The binder covered a mostly loop-built surface of RP471, an uncharacterized protein from Rickettsia prowazekii, where aromatic and aliphatic side chains lay among charged ones. It was a 69-residue minibinder that met this patch chiefly with its third helix. All structures and outcomes were computed, so every change in binding described here is a prediction rather than a measurement.

Target sequence: MPQIYFNGPEGRIEGRYAKATSPNAPIALVLHPHPLYEGNMNNKVVYNAYKILVDNGYTVLRINFRGVGGSQGKFDNGVGEVVDAGAALDWLQQNNPNAQSNLILGFSFGAWIAMQLVMRRPEINHFLAISPPVNTIHKYDFSFLAPCPIPGFILQGDNDSIVSADDVKDLVNRLSNQQSHIKIDYKIINGADHFFRYKTEEFSKAINDYLITIQSNYHHHNNINEDKSKNQKKLFLY

Starting binder: MTAEEKIDKLIEKYMGKSSDDESFKKAKEAAKKALDKAGIKLNNDKIDSEDIDQFNYEVAKTINELLKQ

On helix 3, binder Tyr57 rested against target Tyr37, Ile162 and Phe195, while binder Asp53 lay by target Asn43, Lys44 and Phe195. From helix 1, binder Leu10, Lys13 and Tyr14 gathered around target Glu38. A script chose each candidate's substitutions and applied them to the template, the best binder up to that point.

## Candidate 1

Asp51→Val + Lys61→His + Asn64→Gln altered helix 3. Asp51 had bonded to target Arg197 and Tyr198, Lys61 had touched target Tyr37, and Asn64 had hydrogen-bonded to the backbone of target Leu36. Predicted binding was about the same, and the template stayed. Val51 merely touched Arg197, His61 retained Tyr37, and Gln64 kept the hydrogen bond while adding packing against Leu36 and Tyr37, perhaps offsetting the lost polar bonds.

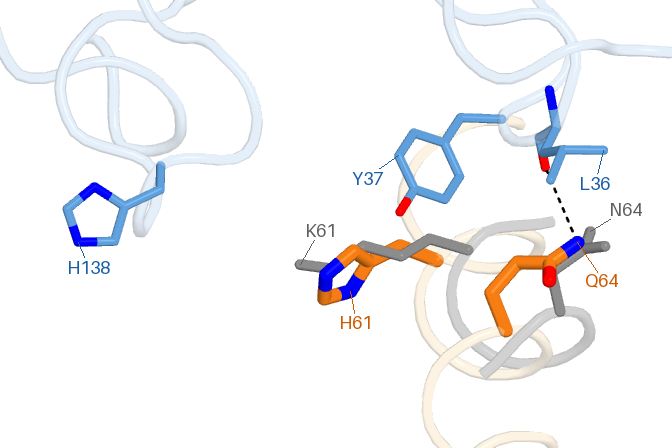
Asn64→Gln and Lys61→His near target Leu36, Tyr37 and His138, with old side chains gray, new ones orange and target residues blue. These views use one predicted model apiece and draw its polar contacts as dashes; the description keeps to bonds found in a majority of the models.

## Candidate 2

Tyr14→Phe + Asp48→Trp + Gln54→Ile replaced the hydrogen-bond partners of target Glu38, Tyr198 and Arg197, respectively. Predicted affinity decreased sharply, and the binder could not be placed reliably. Stripping several polar groups together may have left it poorly anchored.

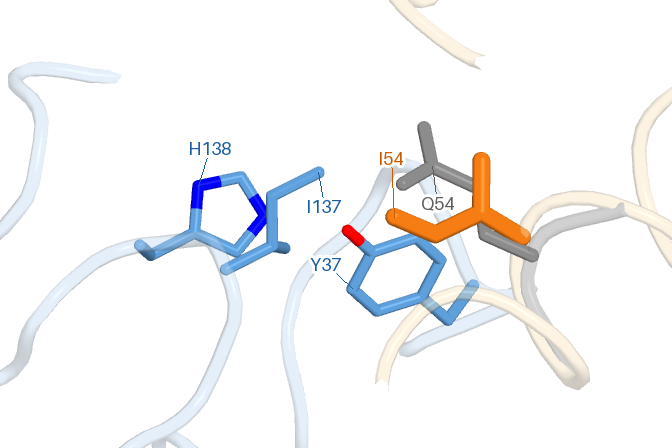
Gln54→Ile near target Tyr37, Ile137 and His138, with the old binder overlaid on the new pose.

## Candidate 3

In Asp53→Trp + Ala60→Ile + Glu65→Trp, the aspartate had hydrogen-bonded to the backbone of target Lys44, the alanine had touched target Tyr37 and Glu38, and the glutamate was peripheral. The predicted loss was large. Trp53 lacked the backbone bond, and binder Ile60, Leu10 and Tyr14 no longer packed against Glu38, suggesting that added bulk had shifted the helices.

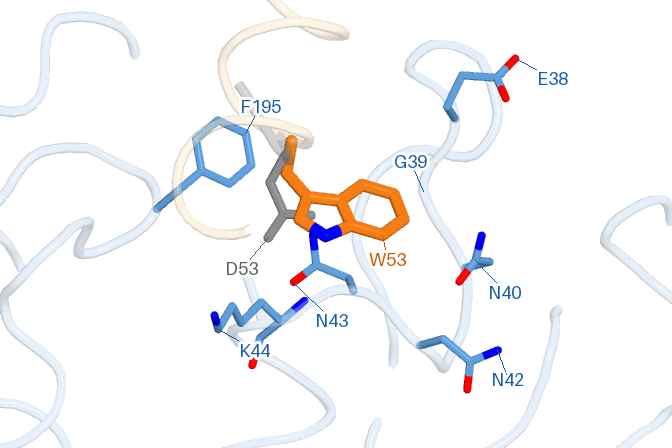
Asp53→Trp among target Asn43, Lys44 and Phe195.

## Candidate 4

Glu50→Pro + Asp53→Ser + Asn56→Ile changed the acids bonded to the backbone of target Tyr198 and Lys44, and an asparagine lying against target Glu38. It came out far behind in the prediction. No dependable arrangement emerged, so contacts could not show which substitution was responsible.

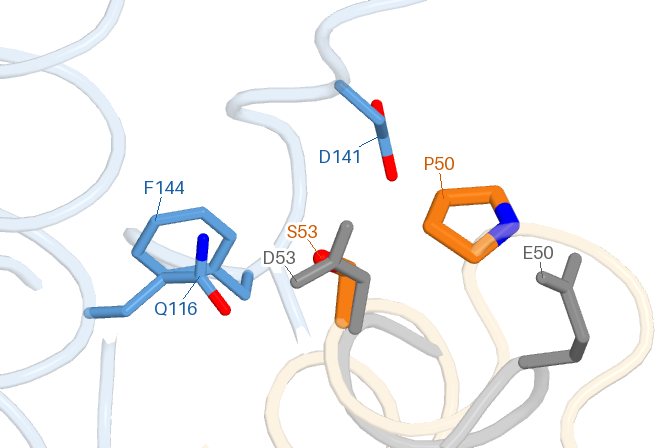
Asp53→Ser and Glu50→Pro near target Gln116, Asp141 and Phe144, with the old binder overlaid on the new pose.

## Candidate 5

Glu50→Trp + Gln54→Val + Tyr57→Val affected contacts with target Tyr198, Arg197 and the cluster of Tyr37, Ile162 and Phe195. Predicted binding was much weaker, with no clear docking position. Valine was plausibly too short to span the cluster as Tyr57 had, although its effect was not isolated.

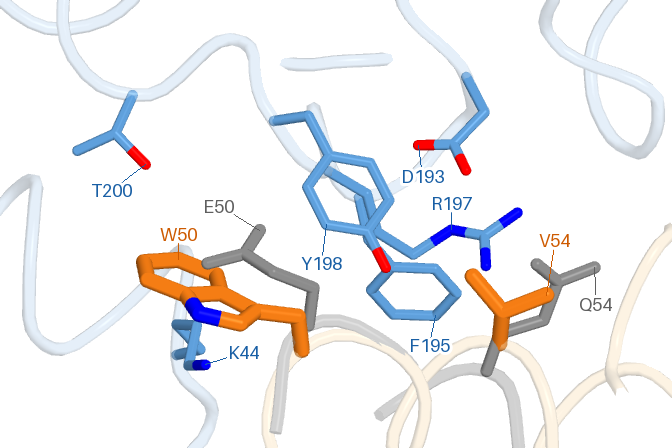
Glu50→Trp and Gln54→Val near target Lys44, Phe195, Arg197 and Tyr198.

## Candidate 6

Next came Asp36→Glu + Ser49→Asp + Gln54→Ala. Binder Asp36 had no lasting contact, Ser49 had bonded through its backbone to target Lys44, and Gln54 had touched target Phe195 and hydrogen-bonded to target Arg197. Predicted affinity increased, and this became the template. Asp49 formed a salt bridge with Lys44, while Ala54 nestled against Phe195 and Arg197. The charge pairing, the compact nonpolar fit or both may have helped.

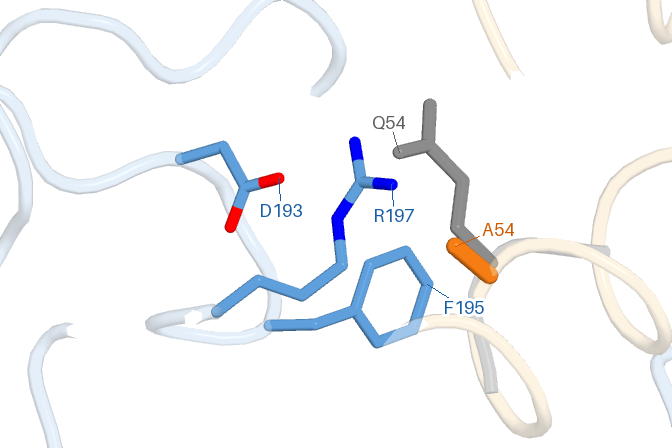
Gln54→Ala beside target Asp193, Phe195 and Arg197.

## Candidate 7

Lys6→Ala + Ile40→Val + Ala60→Ser involved a lysine outside the interface, a loop residue grazing target Arg197 and an alanine against target Tyr37. The result was a predicted loss. Ser60 gained a hydrogen bond to the Tyr37 backbone and binder Glu50 paired with target Lys44, but binder Asp51 lost its bond to target Tyr198 and binder Asp53 its packing against target Asn43. The exchange was apparently unfavorable.

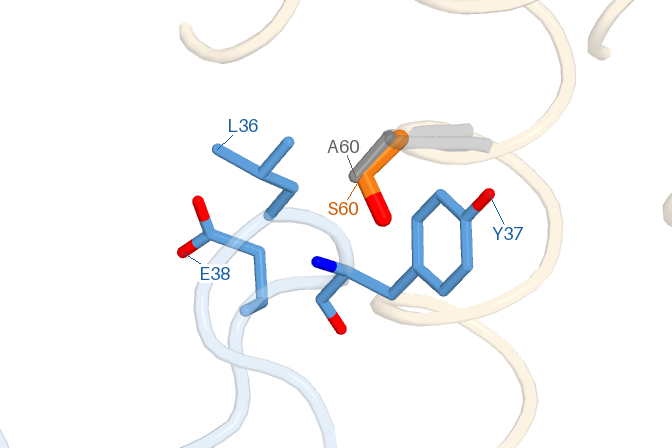
Ala60→Ser beside target Leu36, Tyr37 and Glu38.

## Candidate 8

Asp48→Met + Asp51→Thr + Asp53→Ile removed acids that had, in turn, brushed target Tyr198, paired with target Arg197 and bonded to target Asn43 and Lys44. Predicted binding was far weaker, and the binder's placement became uncertain. Losing so much negative charge and hydrogen bonding opposite basic residues was a likely cause.

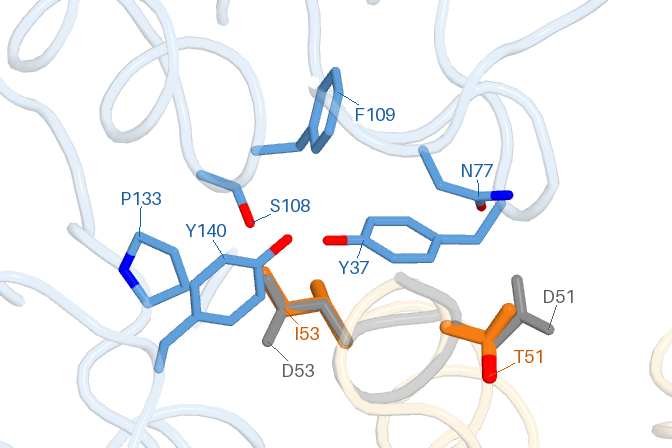
Asp53→Ile and Asp51→Thr near target Tyr37, Phe109 and Tyr140, with the old binder overlaid on the new pose.

## Candidate 9

Lys13→His + Ala54→Tyr + Asn56→Arg replaced the lysine salt-bridged to target Glu38, the alanine against target Phe195 and Arg197, and the asparagine also touching Glu38. A large predicted loss followed, without a trustworthy model of the complex. Mostly uncharged histidine would replace lysine poorly, and the larger side chains may have crowded helix 3.

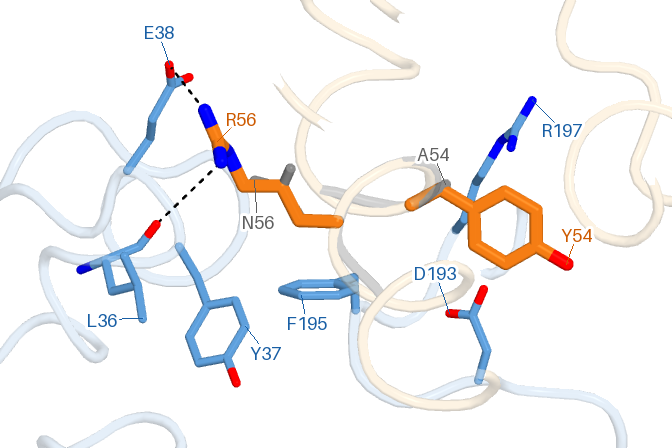
Asn56→Arg and Ala54→Tyr near target Glu38, Phe195 and Arg197, with the old binder overlaid on the new pose.

## Candidate 10

Of the residues changed in Glu4→Asp + Lys6→Ala + Asn64→Leu, only Asn64 had a steady contact, its hydrogen bond to the backbone of target Leu36. The candidate came out ahead in the prediction and was carried forward. Leu64 lay against target Leu36 and Tyr37, although binder Asp53 lost its packing against target Lys44. A nonpolar side chain probably suited that leucine and aromatic ring, but the other substitutions could have contributed.

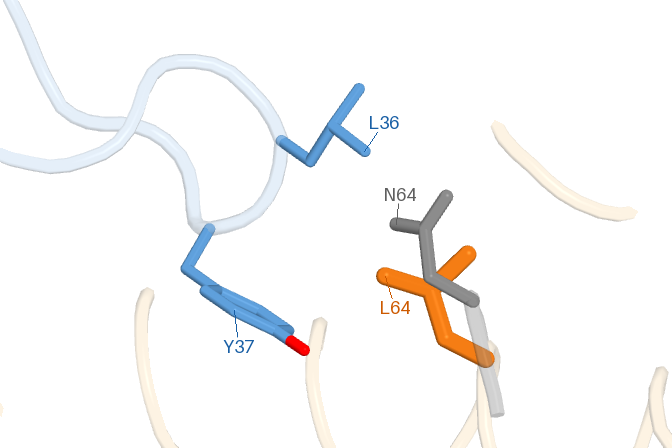
Asn64→Leu beside target Leu36 and Tyr37.

## Candidate 11

Leu35→Val + Ile40→Val + Ala60→Ser combined a noncontacting helix 2 position with those grazing target Arg197 and touching target Tyr37. Predicted binding was slightly stronger, making this the template. Ser60 stayed against Tyr37, and binder Asp51 added packing against target Tyr198. Since Val40 and Ser60 had also accompanied the predicted loss in candidate 7, any benefit from them seemed to depend on context.

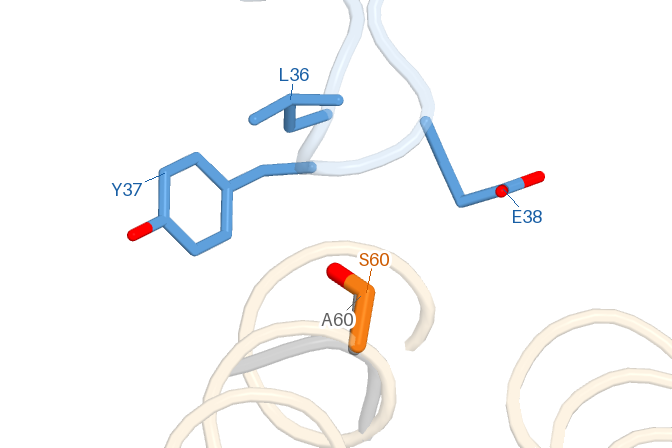
Ala60→Ser with target Leu36, Tyr37 and Glu38.

## Candidate 12

In Ser23→Asn + Ala54→Ile + Ser60→Gly, Ser23 had been off the interface, Ala54 against target Phe195 and Arg197, and Ser60 against target Tyr37. Predicted affinity decreased greatly. Ile54 kept the same neighbors, but Gly60 scarcely reached Tyr37, binder Tyr14 shifted its contacts, and the backbone of binder Ala38 lost a hydrogen bond to Arg197. Glycine may have loosened the helix, or branched isoleucine displaced it.

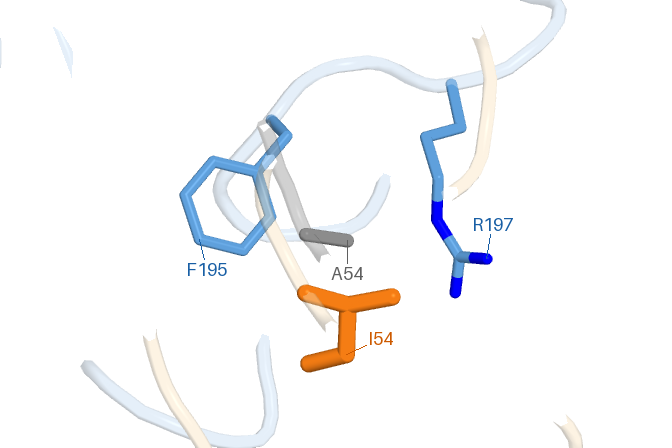
Ala54→Ile beside target Phe195 and Arg197.

## Candidate 13

Asp49→Ser + Ala54→Glu + Ser60→Gly changed the salt-bridge partner of target Lys44 and the small residues facing target Phe195 and Tyr37. This fell far behind in the prediction and found no reliable orientation. A charge beside Phe195 or a flexible glycine within the helix could have been costly.

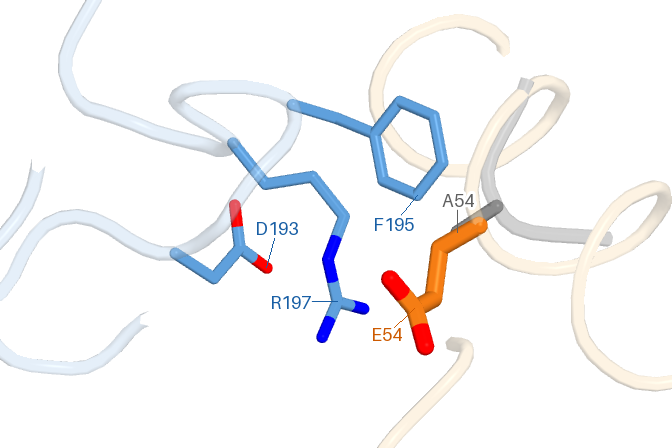
Ala54→Glu beside target Asp193, Phe195 and Arg197.

## Candidate 14

Before Glu50→Ser + Ala54→Lys + Leu64→Ile, the glutamate had bonded to target Lys44 and Tyr198, the alanine had touched target Phe195 and Arg197, and the leucine had covered target Leu36 and Tyr37. Predicted binding weakened greatly, leaving the complex poorly defined. Removing an acid while adding lysine near Arg197 probably worsened the charge match.

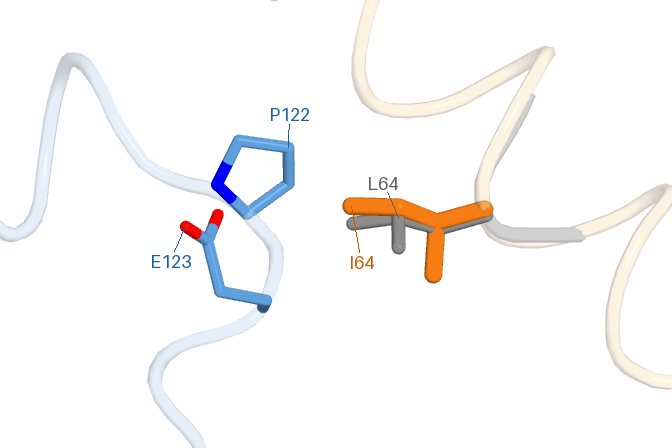
Leu64→Ile near target Pro122 and Glu123, with the old binder overlaid on the new pose.

## Candidate 15

Ala54→Leu + Lys61→Phe + Leu64→Ile varied the packing against target Phe195 and Arg197 at the first position and around target Tyr37 at the others. Predicted affinity hardly moved, and the template was retained. Each new residue kept its predecessor's partners, though binder Ala38 and Asp49 lost their bonds to target Arg197 and Lys44. Extra nonpolar surface may have compensated, and position 54 evidently could hold more than alanine.

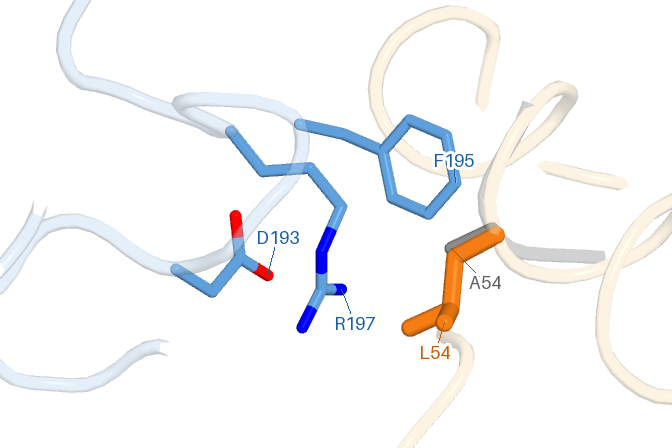
Ala54→Leu beside target Asp193, Phe195 and Arg197.

## Candidate 16

Tyr14→His + Asp48→Trp + Glu50→Val replaced a tyrosine hydrogen-bonded to target Leu36 and Glu38, an aspartate skimming target Tyr198, and a glutamate bonded to target Lys44 and Tyr198. The predicted loss was severe, with no convincing placement. The shorter histidine may have been unable to reach the tyrosine's partners.

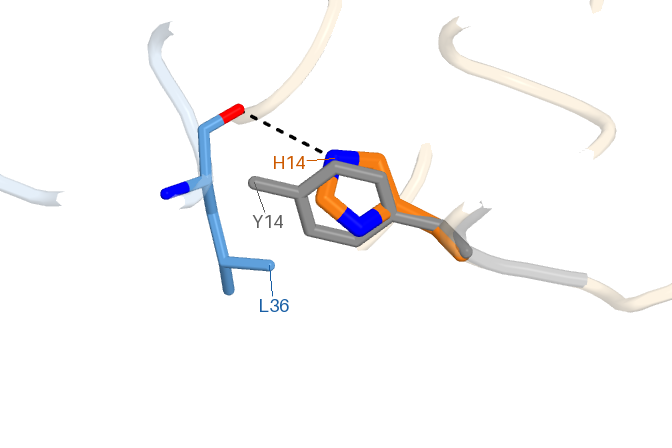
Tyr14→His near target Leu36, with the old binder overlaid on the new pose.

## Candidate 17

In Asp51→Gln + Asn56→Ser + Ser60→Lys, Asp51 had engaged target Arg197 and Tyr198, Asn56 target Glu38, and Ser60 target Tyr37. Predicted affinity dropped steeply, and the binding geometry was unresolved. Lysine may have been too long for the close approach to Tyr37.

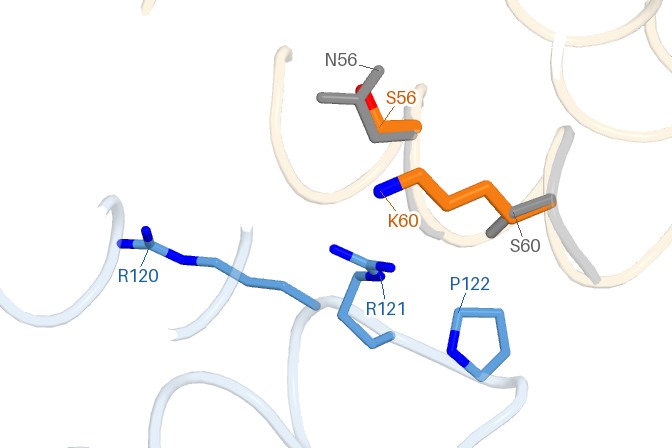
Ser60→Lys and Asn56→Ser near target Arg120, Arg121 and Pro122, with the old binder overlaid on the new pose.

## Candidate 18

Lys9→Ala + Glu50→Pro + Lys61→His changed a noncontacting lysine, the glutamate bonded to target Lys44 and Tyr198, and the lysine against target Tyr37. The candidate came out about level in the prediction and was not adopted. Pro50 still touched Tyr198, His61 kept Tyr37, and binder Ile52 gained contact with Lys44. Proline is often tolerated in a helix's first turn, and its acceptance here pointed to binder position 53 or 56 as the problem in candidate 4.

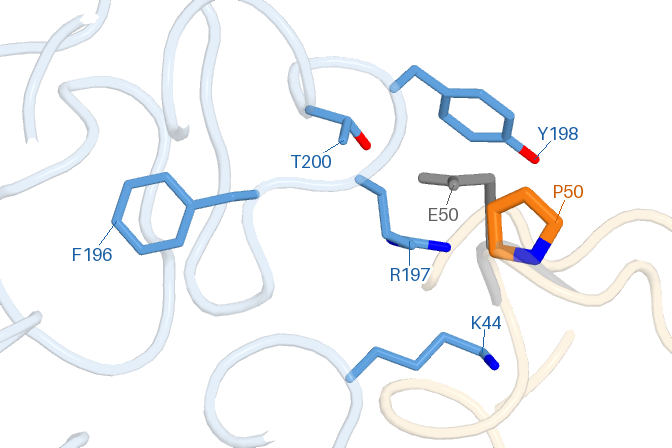
Glu50→Pro near target Lys44, Arg197 and Tyr198.

## Candidate 19

Tyr14→Glu + Ala54→Phe + Leu64→Met replaced the tyrosine bonded to target Leu36 and Glu38, the alanine facing target Phe195 and Arg197, and the leucine over target Leu36 and Tyr37. Predicted binding was much weaker. Phe54 and Met64 kept those neighbors, but Glu14 put a negative charge close to Glu38, and binder Ala38 and Asp49 lost their bonds to the target. Repulsion was a likely contributor.

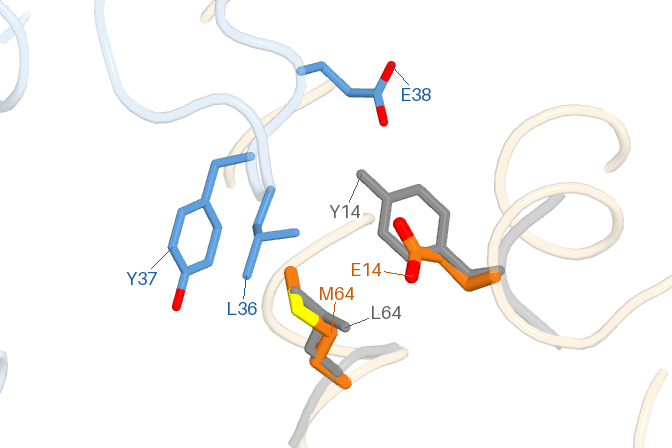
Tyr14→Glu and Leu64→Met near target Leu36, Tyr37 and Glu38.

## The resulting design

Candidate 11 was best overall, with predicted binding far stronger than at the start. It carried Glu4→Asp + Lys6→Ala + Leu35→Val + Asp36→Glu + Ile40→Val + Ser49→Asp + Gln54→Ala + Ala60→Ser + Asn64→Leu, and its interface was modelled with confidence.

Final binder: MTADEAIDKLIEKYMGKSSDDESFKKAKEAAKKAVEKAGVKLNNDKIDDEDIDAFNYEVSKTILELLKQ

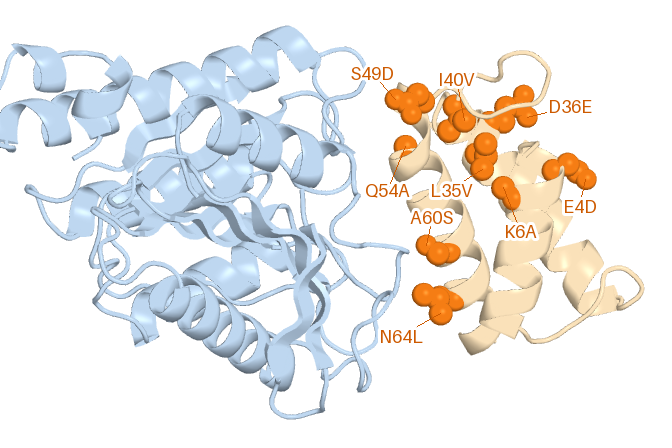
The final complex, with the target pale blue, the binder pale orange and side chains differing from the start as orange spheres.

The predictions favored a helix with aromatic Tyr57 across target Tyr37, Ile162 and Phe195, aliphatic Leu64 over target Leu36 and Tyr37, and small Ala54 and Ser60 along the same face. They also favored an acidic start to that helix opposite target Lys44 and Arg197, with binder Asp53 hydrogen-bonded to target Asn43 and the Lys44 backbone. On helix 1, Lys13 and Tyr14 supplied a positive charge and a hydrogen-bond donor for target Glu38.

Because substitutions came in groups, preferences at single positions remained inferences. Binder Pro50, Val51, Leu54, Ile64 and histidine or phenylalanine at 61 each appeared in a candidate with little predicted change. Every candidate replacing binder Tyr14, Asp53 or Asn56 showed a large predicted loss. The predictions therefore favored keeping those residues and avoiding an acid at 14, charged, aromatic or β-branched side chains at 54, and glycine or bulky residues at 60.